The target is a VWA domain-containing protein from a Chthoniobacterales bacterium.

Target sequence: MPLRSVPVQAALPLNDETYEPRNNTALLDAIGQTIDELGKSLAALPEKDRPGQVIVAILTDGLENASRRYAWTDVADRIKQQTAGYKWTFLFLGANQDAIATAAQLNIAAGNSASYVADAAGSAASHAAFSRKARALRRNSMGIASQEETADAAAPMATILQEEDGKQRKSR

Starting binder sequence: DDARRLKTFLVQFAGIIVIVTFEFDEDGSVRLRSFRTTDPDARFEVEAERDDDDDDPDGVVAISVRLIDPDR

Backbone model:
Amino acid sequence: MPLRSVPVQAALPLNDETYEPRNNTALLDAIGQTIDELGKSLAALPEKDRPGQVIVAILTDGLENASRRYAWTDVADRIKQQTAGYKWTFLFLGANQDAIATAAQLNIAAGNSASYVADAAGSAASHAAFSRKARALRRNSMGIASQEETADAAAPMATILQEEDGKQRKSR
Amino acid sequence: DDARRLKTFLVQFAGIIVIVTFEFDEDGSVRLRSFRTTDPDARFEVEAERDDDDDDPDGVVAISVRLIDPDR
């Protein structure tokens, strides 16, 4: 049975020394630590046990203002390395008109980034667009993509998001 | 070539960052591999929903992460 709805309590904080839970956003630290920890975890596996696809989706409703461990260039270099050397896919959805510029600063391709509207419909659209793009990328790399999925794999994320946003706001 | 896949979601909302990693197996089943957050006291609901297309072994999975109101 697929996982439907499972309440979870966080067991481990991201980083106690760098997190301040009020009014601060440590987005660069969160991204950098995620890449380092996931990469270390996968490197500890025998090669045959490593996943064939790694997708990192970054959805943010805020700006960076509190990171103390990772500079913008530290994260951008990691994203470039994981993309080019290990075929990780990074997707970036931001809740402001600067999302594509922010993603570019992080070495995330403009076709893999978009701005979404930060409300219930926009959030639902962002998740649907991410899922749609991720599926298309996977099936295209396996040579089993439909014509629609081949188009989605090539389409800018912003185009897919616009379509999904329209679906979420339909029938008012 | 490897059917095992990882999807990691780094979601920032309301001053909280949530990082959820799902592992997708060859049969299309999904498991929660890891869950981390910058607020260890918050509770979250993780929902994963398979596309009902039985002809596709990979299935499309709708994945959402929601903060649970502690008063509920």

All structures and binding effects here are computed predictions, not experimental findings.

## Candidate 1

What does Ala3→Gly/Ala42→Val/Asp58→Gly do to the starting binder?

Prediction: Predicted binding is essentially unchanged, and the start remains the running best. The pose shifts, and binder loop positions 3 and 42 lose marginal contacts. Binder Asp58 forms salt bridges with target Arg138 and Arg139, whereas glycine offers only a backbone hydrogen bond to Arg138, suggesting those bridges are dispensable in this combination.

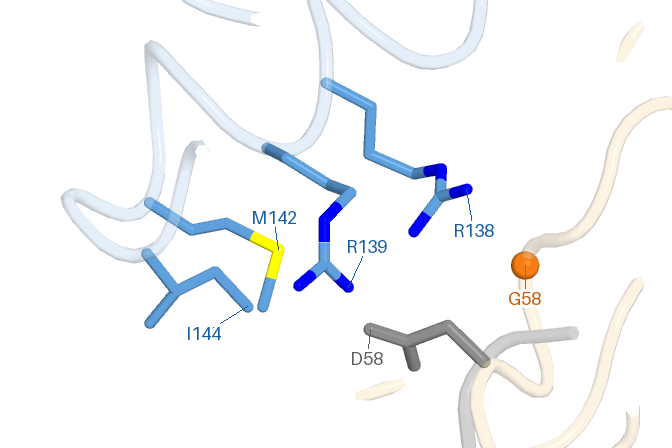
Asp58→Gly near target Arg138 and Arg139, with the old side chain gray, the new one orange and target residues blue. Each close-up shows one of several predicted models, with close polar atoms joined by dashes; the text counts only contacts that most of the models share.

## Candidate 2

How does Arg33→Trp/Phe44→Glu/Asp56→Glu fare?

Prediction: The modelled interaction gets weaker, with no reliable pose. In the running best, Arg33 hydrogen-bonds to target Ser41, Phe44 pairs its backbone with target Val8, and Asp56 forms salt bridges with target Arg135 and Arg139. Glu56 keeps its charge, so the more drastic strand mutations are likelier causes.

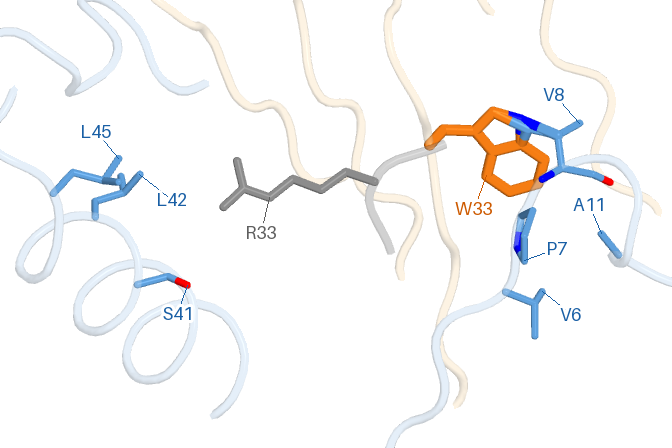
Arg33→Trp with target Val8, Ser41, Leu42 and Leu45.

## Candidate 3

What follows from Gln12→Arg/Arg36→Met?

Prediction: Predicted affinity decreases, and the binder's placement is uncertain. Binder Gln12, in the first strand, rests against target Thr25 and hydrogen-bonds to Thr60, where arginine may be too long. Methionine cannot replace binder Arg36's salt bridge with target Glu37.

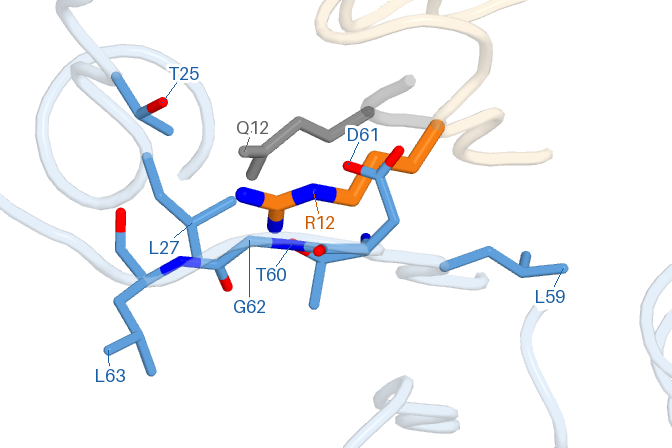
Gln12→Arg, laid onto the earlier design's pose, with target Thr25, Thr60 and Asp61.

## Candidate 4

How does the first strand respond to Arg5→Leu/Leu6→Ile/Leu10→Arg?

Prediction: This is a poorer predicted binder, without a dependable pose. Leu5 removes a positive charge near target Arg138, and Ile6 reshapes the side chain meeting target Leu42 and Pro51. Arg10 is the main suspect, since it puts a charge where binder Leu10 nestles among target Ala30, Ile31 and Ile58.

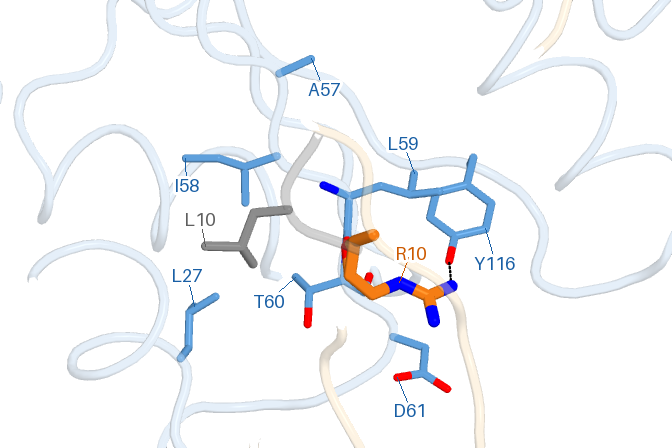
Leu10→Arg with target Leu27, Ile58 and Leu59.

## Candidate 5

What is the effect of Leu6→Phe/Val11→Asp?

Prediction: The pair is predicted to weaken binding, and no clear pose emerges. Phenylalanine may fit poorly where binder Leu6 meets target Leu42 and Pro51. Aspartate brings a charge to binder Val11's nonpolar contact with target Leu59. Either could be responsible.

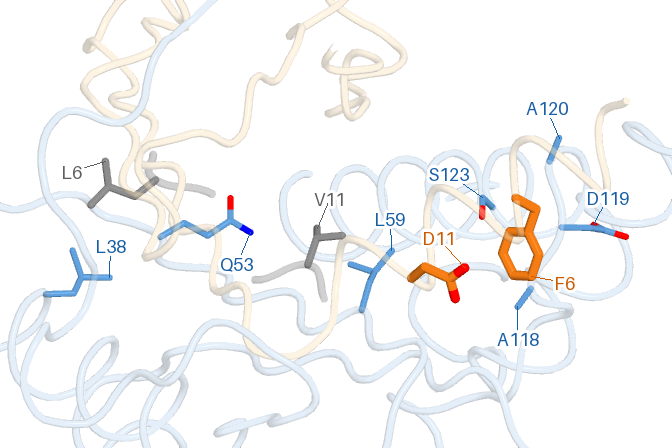
Leu6→Phe/Val11→Asp, laid onto the earlier design's pose, with target Leu38, Gln53 and Leu59.

## Candidate 6

Where does Thr8→Lys/Val61→His lead?

Prediction: Predicted binding is reduced, and the complex is not reliably modelled. Binder Thr8 pairs its backbone with target Ile55 and Ala57 and leans against Val56, a setting that may not accommodate a long, charged lysine. Binder Val61 hydrogen-bonds to target Ser131 through its backbone, so histidine's role is unclear.

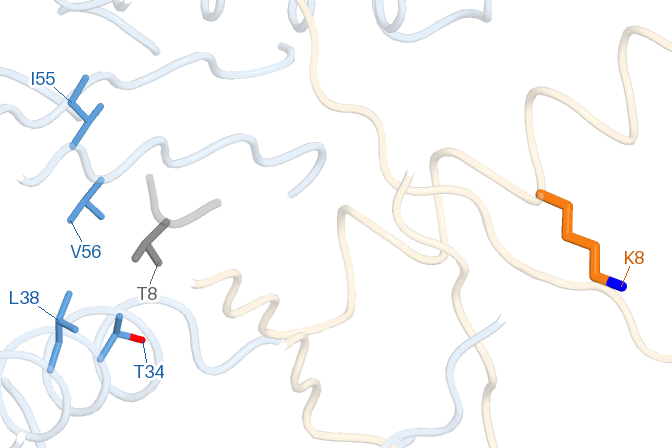
Thr8→Lys, laid onto the earlier design's pose, with target Thr34, Leu38, Ile55 and Val56.

## Candidate 7

What happens with Phe35→Tyr/Arg36→Gln in the third strand?

Prediction: The modelled interaction gets weaker, leaving the pose in doubt. Tyrosine adds a hydroxyl to the binder ring that contacts target Val8. Neutral glutamine cannot keep the salt bridge to target Glu37. Candidate 3 also removes binder Arg36, hinting that its charge matters, though neither isolates it.

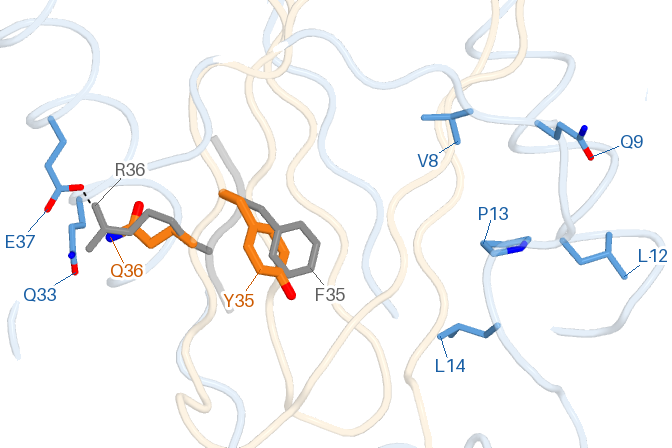
Arg36→Gln/Phe35→Tyr with target Val8, Gln33 and Glu37.

## Candidate 8

How does Ile19→Phe/Glu49→Ala compare with the running best?

Prediction: It is a poorer predicted binder and finds no convincing position. Binder Ile19, in the second strand, lies against target Thr34, where a ring may crowd the helix. Binder Glu49 has no lasting target contact, though its loss could affect the binder's own fold.

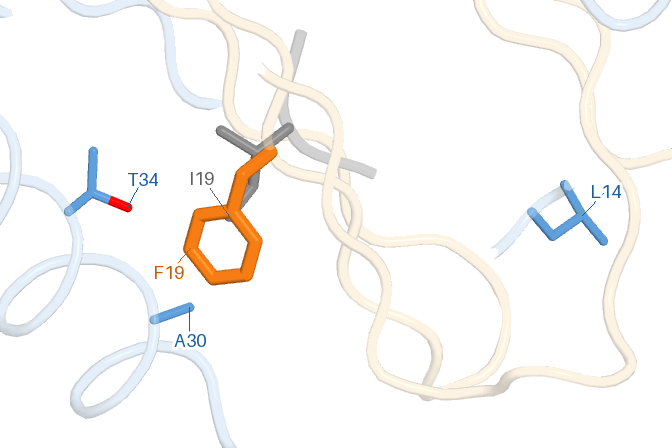
Ile19→Phe with target Leu14, Ala30 and Thr34.

## Candidate 9

What comes of Leu6→Val/Glu47→Arg?

Prediction: Predicted affinity decreases, with no trustworthy pose. The shorter valine may fail to reach target Leu42 and Pro51 as binder Leu6 does. Binder Glu47 makes no consistent target contact, which points toward position 6, although the charge reversal cannot be excluded.

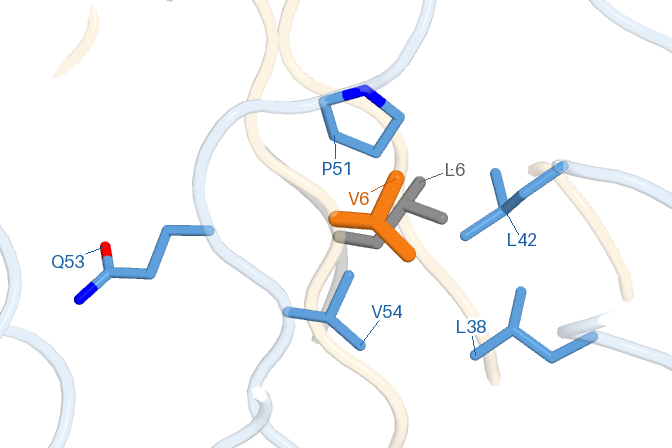
Leu6→Val with target Leu38, Leu42 and Pro51.

## Candidate 10

What does Asp2→Pro/Phe9→Met/Leu10→Ile do?

Prediction: Predicted binding is improved, and this becomes the running best. The pose shifts. Binder Met9 keeps phenylalanine's contact with target Phe130 and trades Ala57 for His127. Binder Ile10 retains leucine's contacts and adds target Thr34.

Where Asp2 only grazes the target, Pro2 makes a backbone hydrogen bond to target Arg138, and binder Asp1 gains backbone bonds to target Lys48, Arg50 and Gly52. A flexible methionine and a strand-favoring isoleucine may fit better, but the mutations cannot be credited separately.

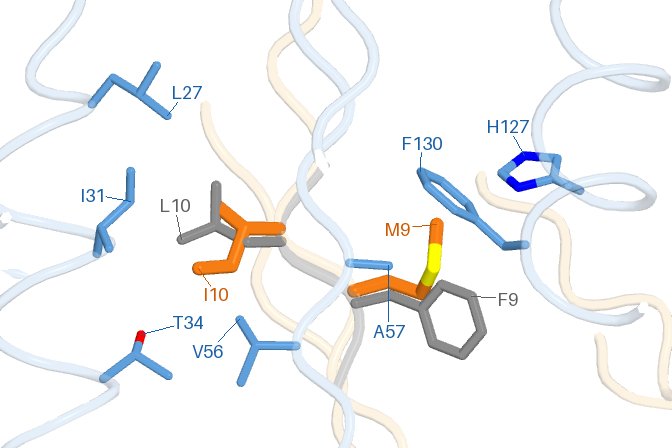
Leu10→Ile/Phe9→Met with target Ile31, Thr34, His127 and Phe130.

## Candidate 11

How does the new running best respond to Leu6→Tyr/Gly15→Glu?

Prediction: The modelled interaction gets much weaker, and the pose becomes unreliable. Tyrosine brings bulk and a polar tip to the site by target Leu42 and Pro51, which may specifically suit leucine. Binder Gly15 only brushes target Asn23, but replacing it could strain its loop.

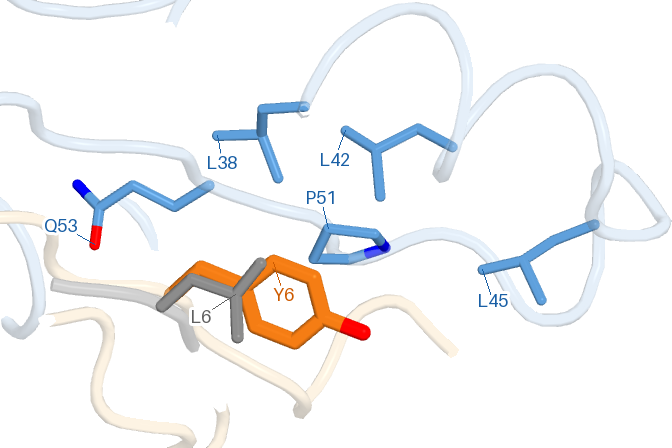
Leu6→Tyr with target Leu38, Leu42, Leu45 and Pro51.

## Candidate 12

What is the result of Ala14→Gly/Ala48→Ile?

Prediction: Predicted affinity increases greatly, and both mutations enter the running best. Binder Gly14 keeps alanine's backbone hydrogen bond to target Asp61. In the fourth strand, Ala48 only skims target Leu3, whereas Ile48 pairs its backbone with target Val6. Isoleucine may steady that strand and glycine may relax its loop, but neither is tested alone.

Elsewhere, binder Lys7 gains contact with target Ala134 and binder Phe24 with target Arg138. Binder Arg5 hydrogen-bonds to target Ser141 and escapes its close like-charge encounter with Arg138, while binder Gln12 loses its backbone bond to target Asp61.

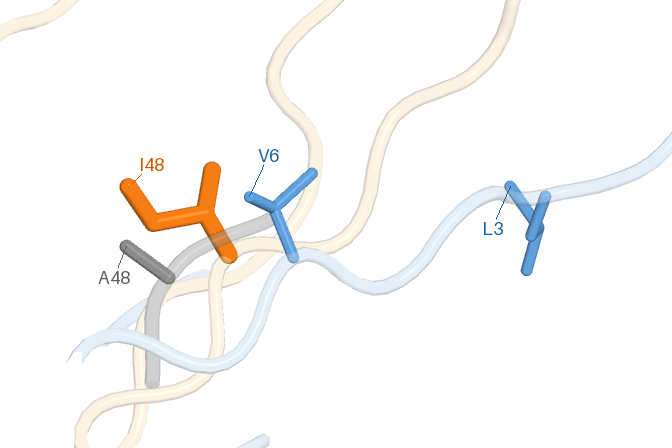
Ala48→Ile with target Leu3 and Val6.

## Candidate 13

What changes with Phe35→Met/Val61→Arg?

Prediction: Predicted binding stays about level, so neither mutation is kept. Binder position 35 exchanges target Ala10 for Val8 and Ala11. Binder Val61 rests against target Leu3 and Arg135, while Arg61 only grazes Ser131 and Arg135. The fourth strand gains backbone bonds to target Arg4 and Val6 but loses one to Val8, so the changes may offset each other.

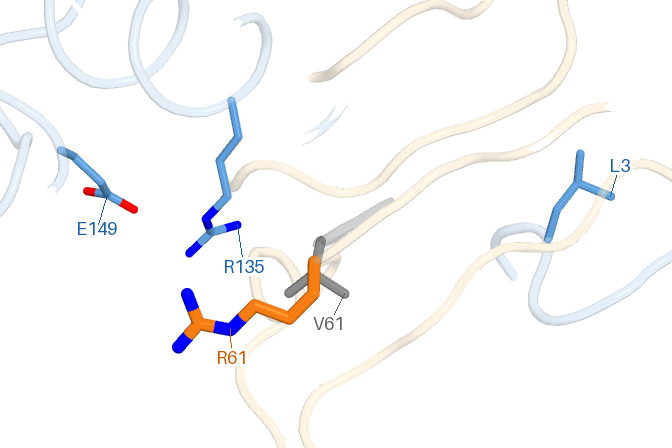
Val61→Arg with target Leu3, Arg135 and Glu149.

## Candidate 14

How does Phe35→Leu/Asp53→Asn fare?

Prediction: Predicted affinity is essentially unchanged, and the running best stands. Binder Phe35 contacts target Ala10 and binder Asp53 contacts target Met1, but neither replacement holds on to the target. Binder Arg33 also loses its hydrogen bond to target Ser41. These contacts appear to contribute little.

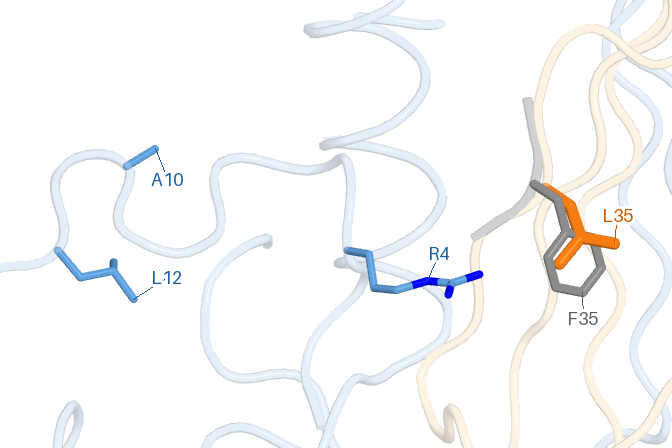
Phe35→Leu with target Arg4, Ala10 and Leu12.

## Candidate 15

What follows from Arg5→Ser/Ile17→Val?

Prediction: The pair is predicted to strengthen binding and joins the running best. Binder Ser5 keeps the contact with target Gln53, gives up arginine's hydrogen bonds to Ser141, and hydrogen-bonds to Arg138. A small, neutral side chain plausibly suits that positive neighbor.

Binder Val17 loosens isoleucine's contact with target Ala26, Leu27 and Ala30, while binder Leu6 gains target Leu38 and binder Met9 gains target Leu59. The first strand may seat better, though each mutation's share is unknown.

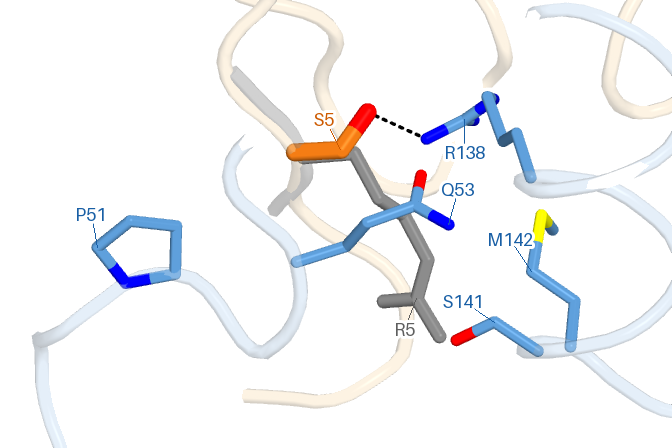
Arg5→Ser with target Gln53, Arg138 and Ser141.

## Candidate 16

What is the effect of Gln12→Gly/Phe35→Trp/Val60→Ala?

Prediction: Predicted binding is sharply reduced. Binder Gly12 keeps the backbone bond to target Leu59 but loses glutamine's contacts with Thr25, Thr60 and Asp61. Binder Trp35 loses phenylalanine's contact with target Ala11, and binder Ala60 lacks valine's backbone bond to target Arg135. Since candidate 14 tolerates losing contact at position 35, the missing glutamine is a likelier cause, though not an isolated one.

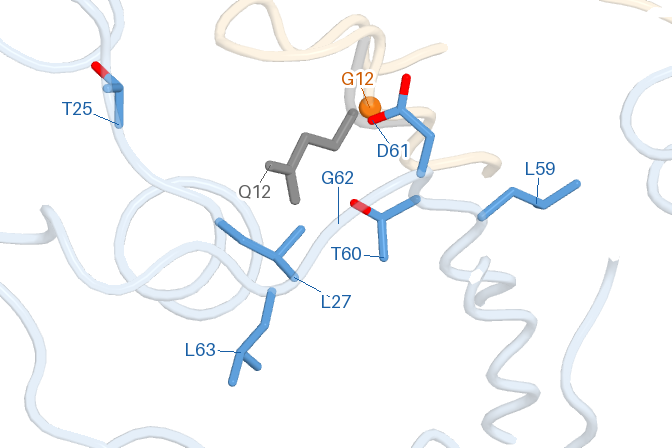
Gln12→Gly with target Thr25, Leu59, Thr60 and Asp61.

## Candidate 17

Where does Val11→Trp/Asp52→Gly/Val60→Glu lead?

Prediction: This is a far poorer predicted binder. Binder Trp11 still meets target Leu59, but Gly52 loses aspartate's salt bridge with target Arg4. Binder Glu60 lies against target Arg135 without forming a salt bridge or keeping valine's backbone bond. Binder Ala3, Ser5 and Asp25 all lose hydrogen bonds to target Arg138, suggesting a wider disturbance that cannot be assigned to one mutation.

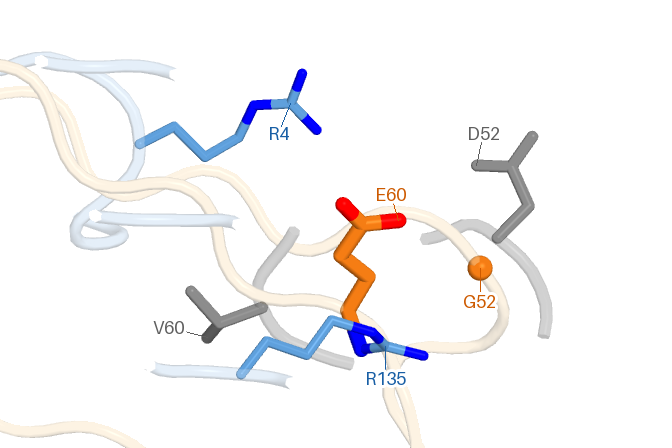
Val60→Glu/Asp52→Gly with target Arg4 and Arg135.

## What this target wants

Candidate 15 is the overall best, a far better predicted binder than the start, with a confidently modelled interface. It carries Asp2→Pro/Arg5→Ser/Phe9→Met/Leu10→Ile/Ala14→Gly/Ile17→Val/Ala48→Ile.

Final binder sequence: DPARSLKTMIVQFGGIVVIVTFEFDEDGSVRLRSFRTTDPDARFEVEIERDDDDDDPDGVVAISVRLIDPDR

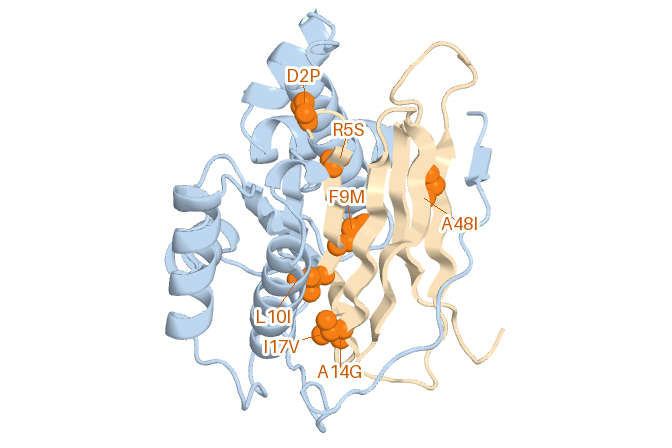
The final complex, with the target pale blue, the binder pale orange and side chains that differ from the start as orange spheres.

The predictions favor a first binder strand that pairs its backbone with target Gln53 through Asp61. Its nonpolar side chains carry the interface: Leu6 against target Leu38, Leu42 and Pro51, Met9 against Leu59 and Phe130, Ile10 against Ile31, Thr34 and Ile58, and Val11 against Leu59. Small Thr8 suits target Val56, and polar Gln12 suits Thr25 and Thr60.

Around this strand, the predictions favor binder Gly14 near target Asp61, strand-forming Ile48 beside target Val6, and neutral Ser5 by target Arg138. The best design also keeps binder Arg36 opposite target Glu37, Asp52 opposite target Arg4, Asp56 opposite target Arg135 and Arg139, and Val60 by Arg135. Binder positions 35, 53, 58 and 61 tolerate some substitutions.

The predictions disfavor replacing binder Leu6, Gln12, Arg36 or Val60, putting charges at positions 8, 10 or 11, and adding large rings at 11 or 19. Every candidate combines mutations, so these preferences for individual positions remain inferences.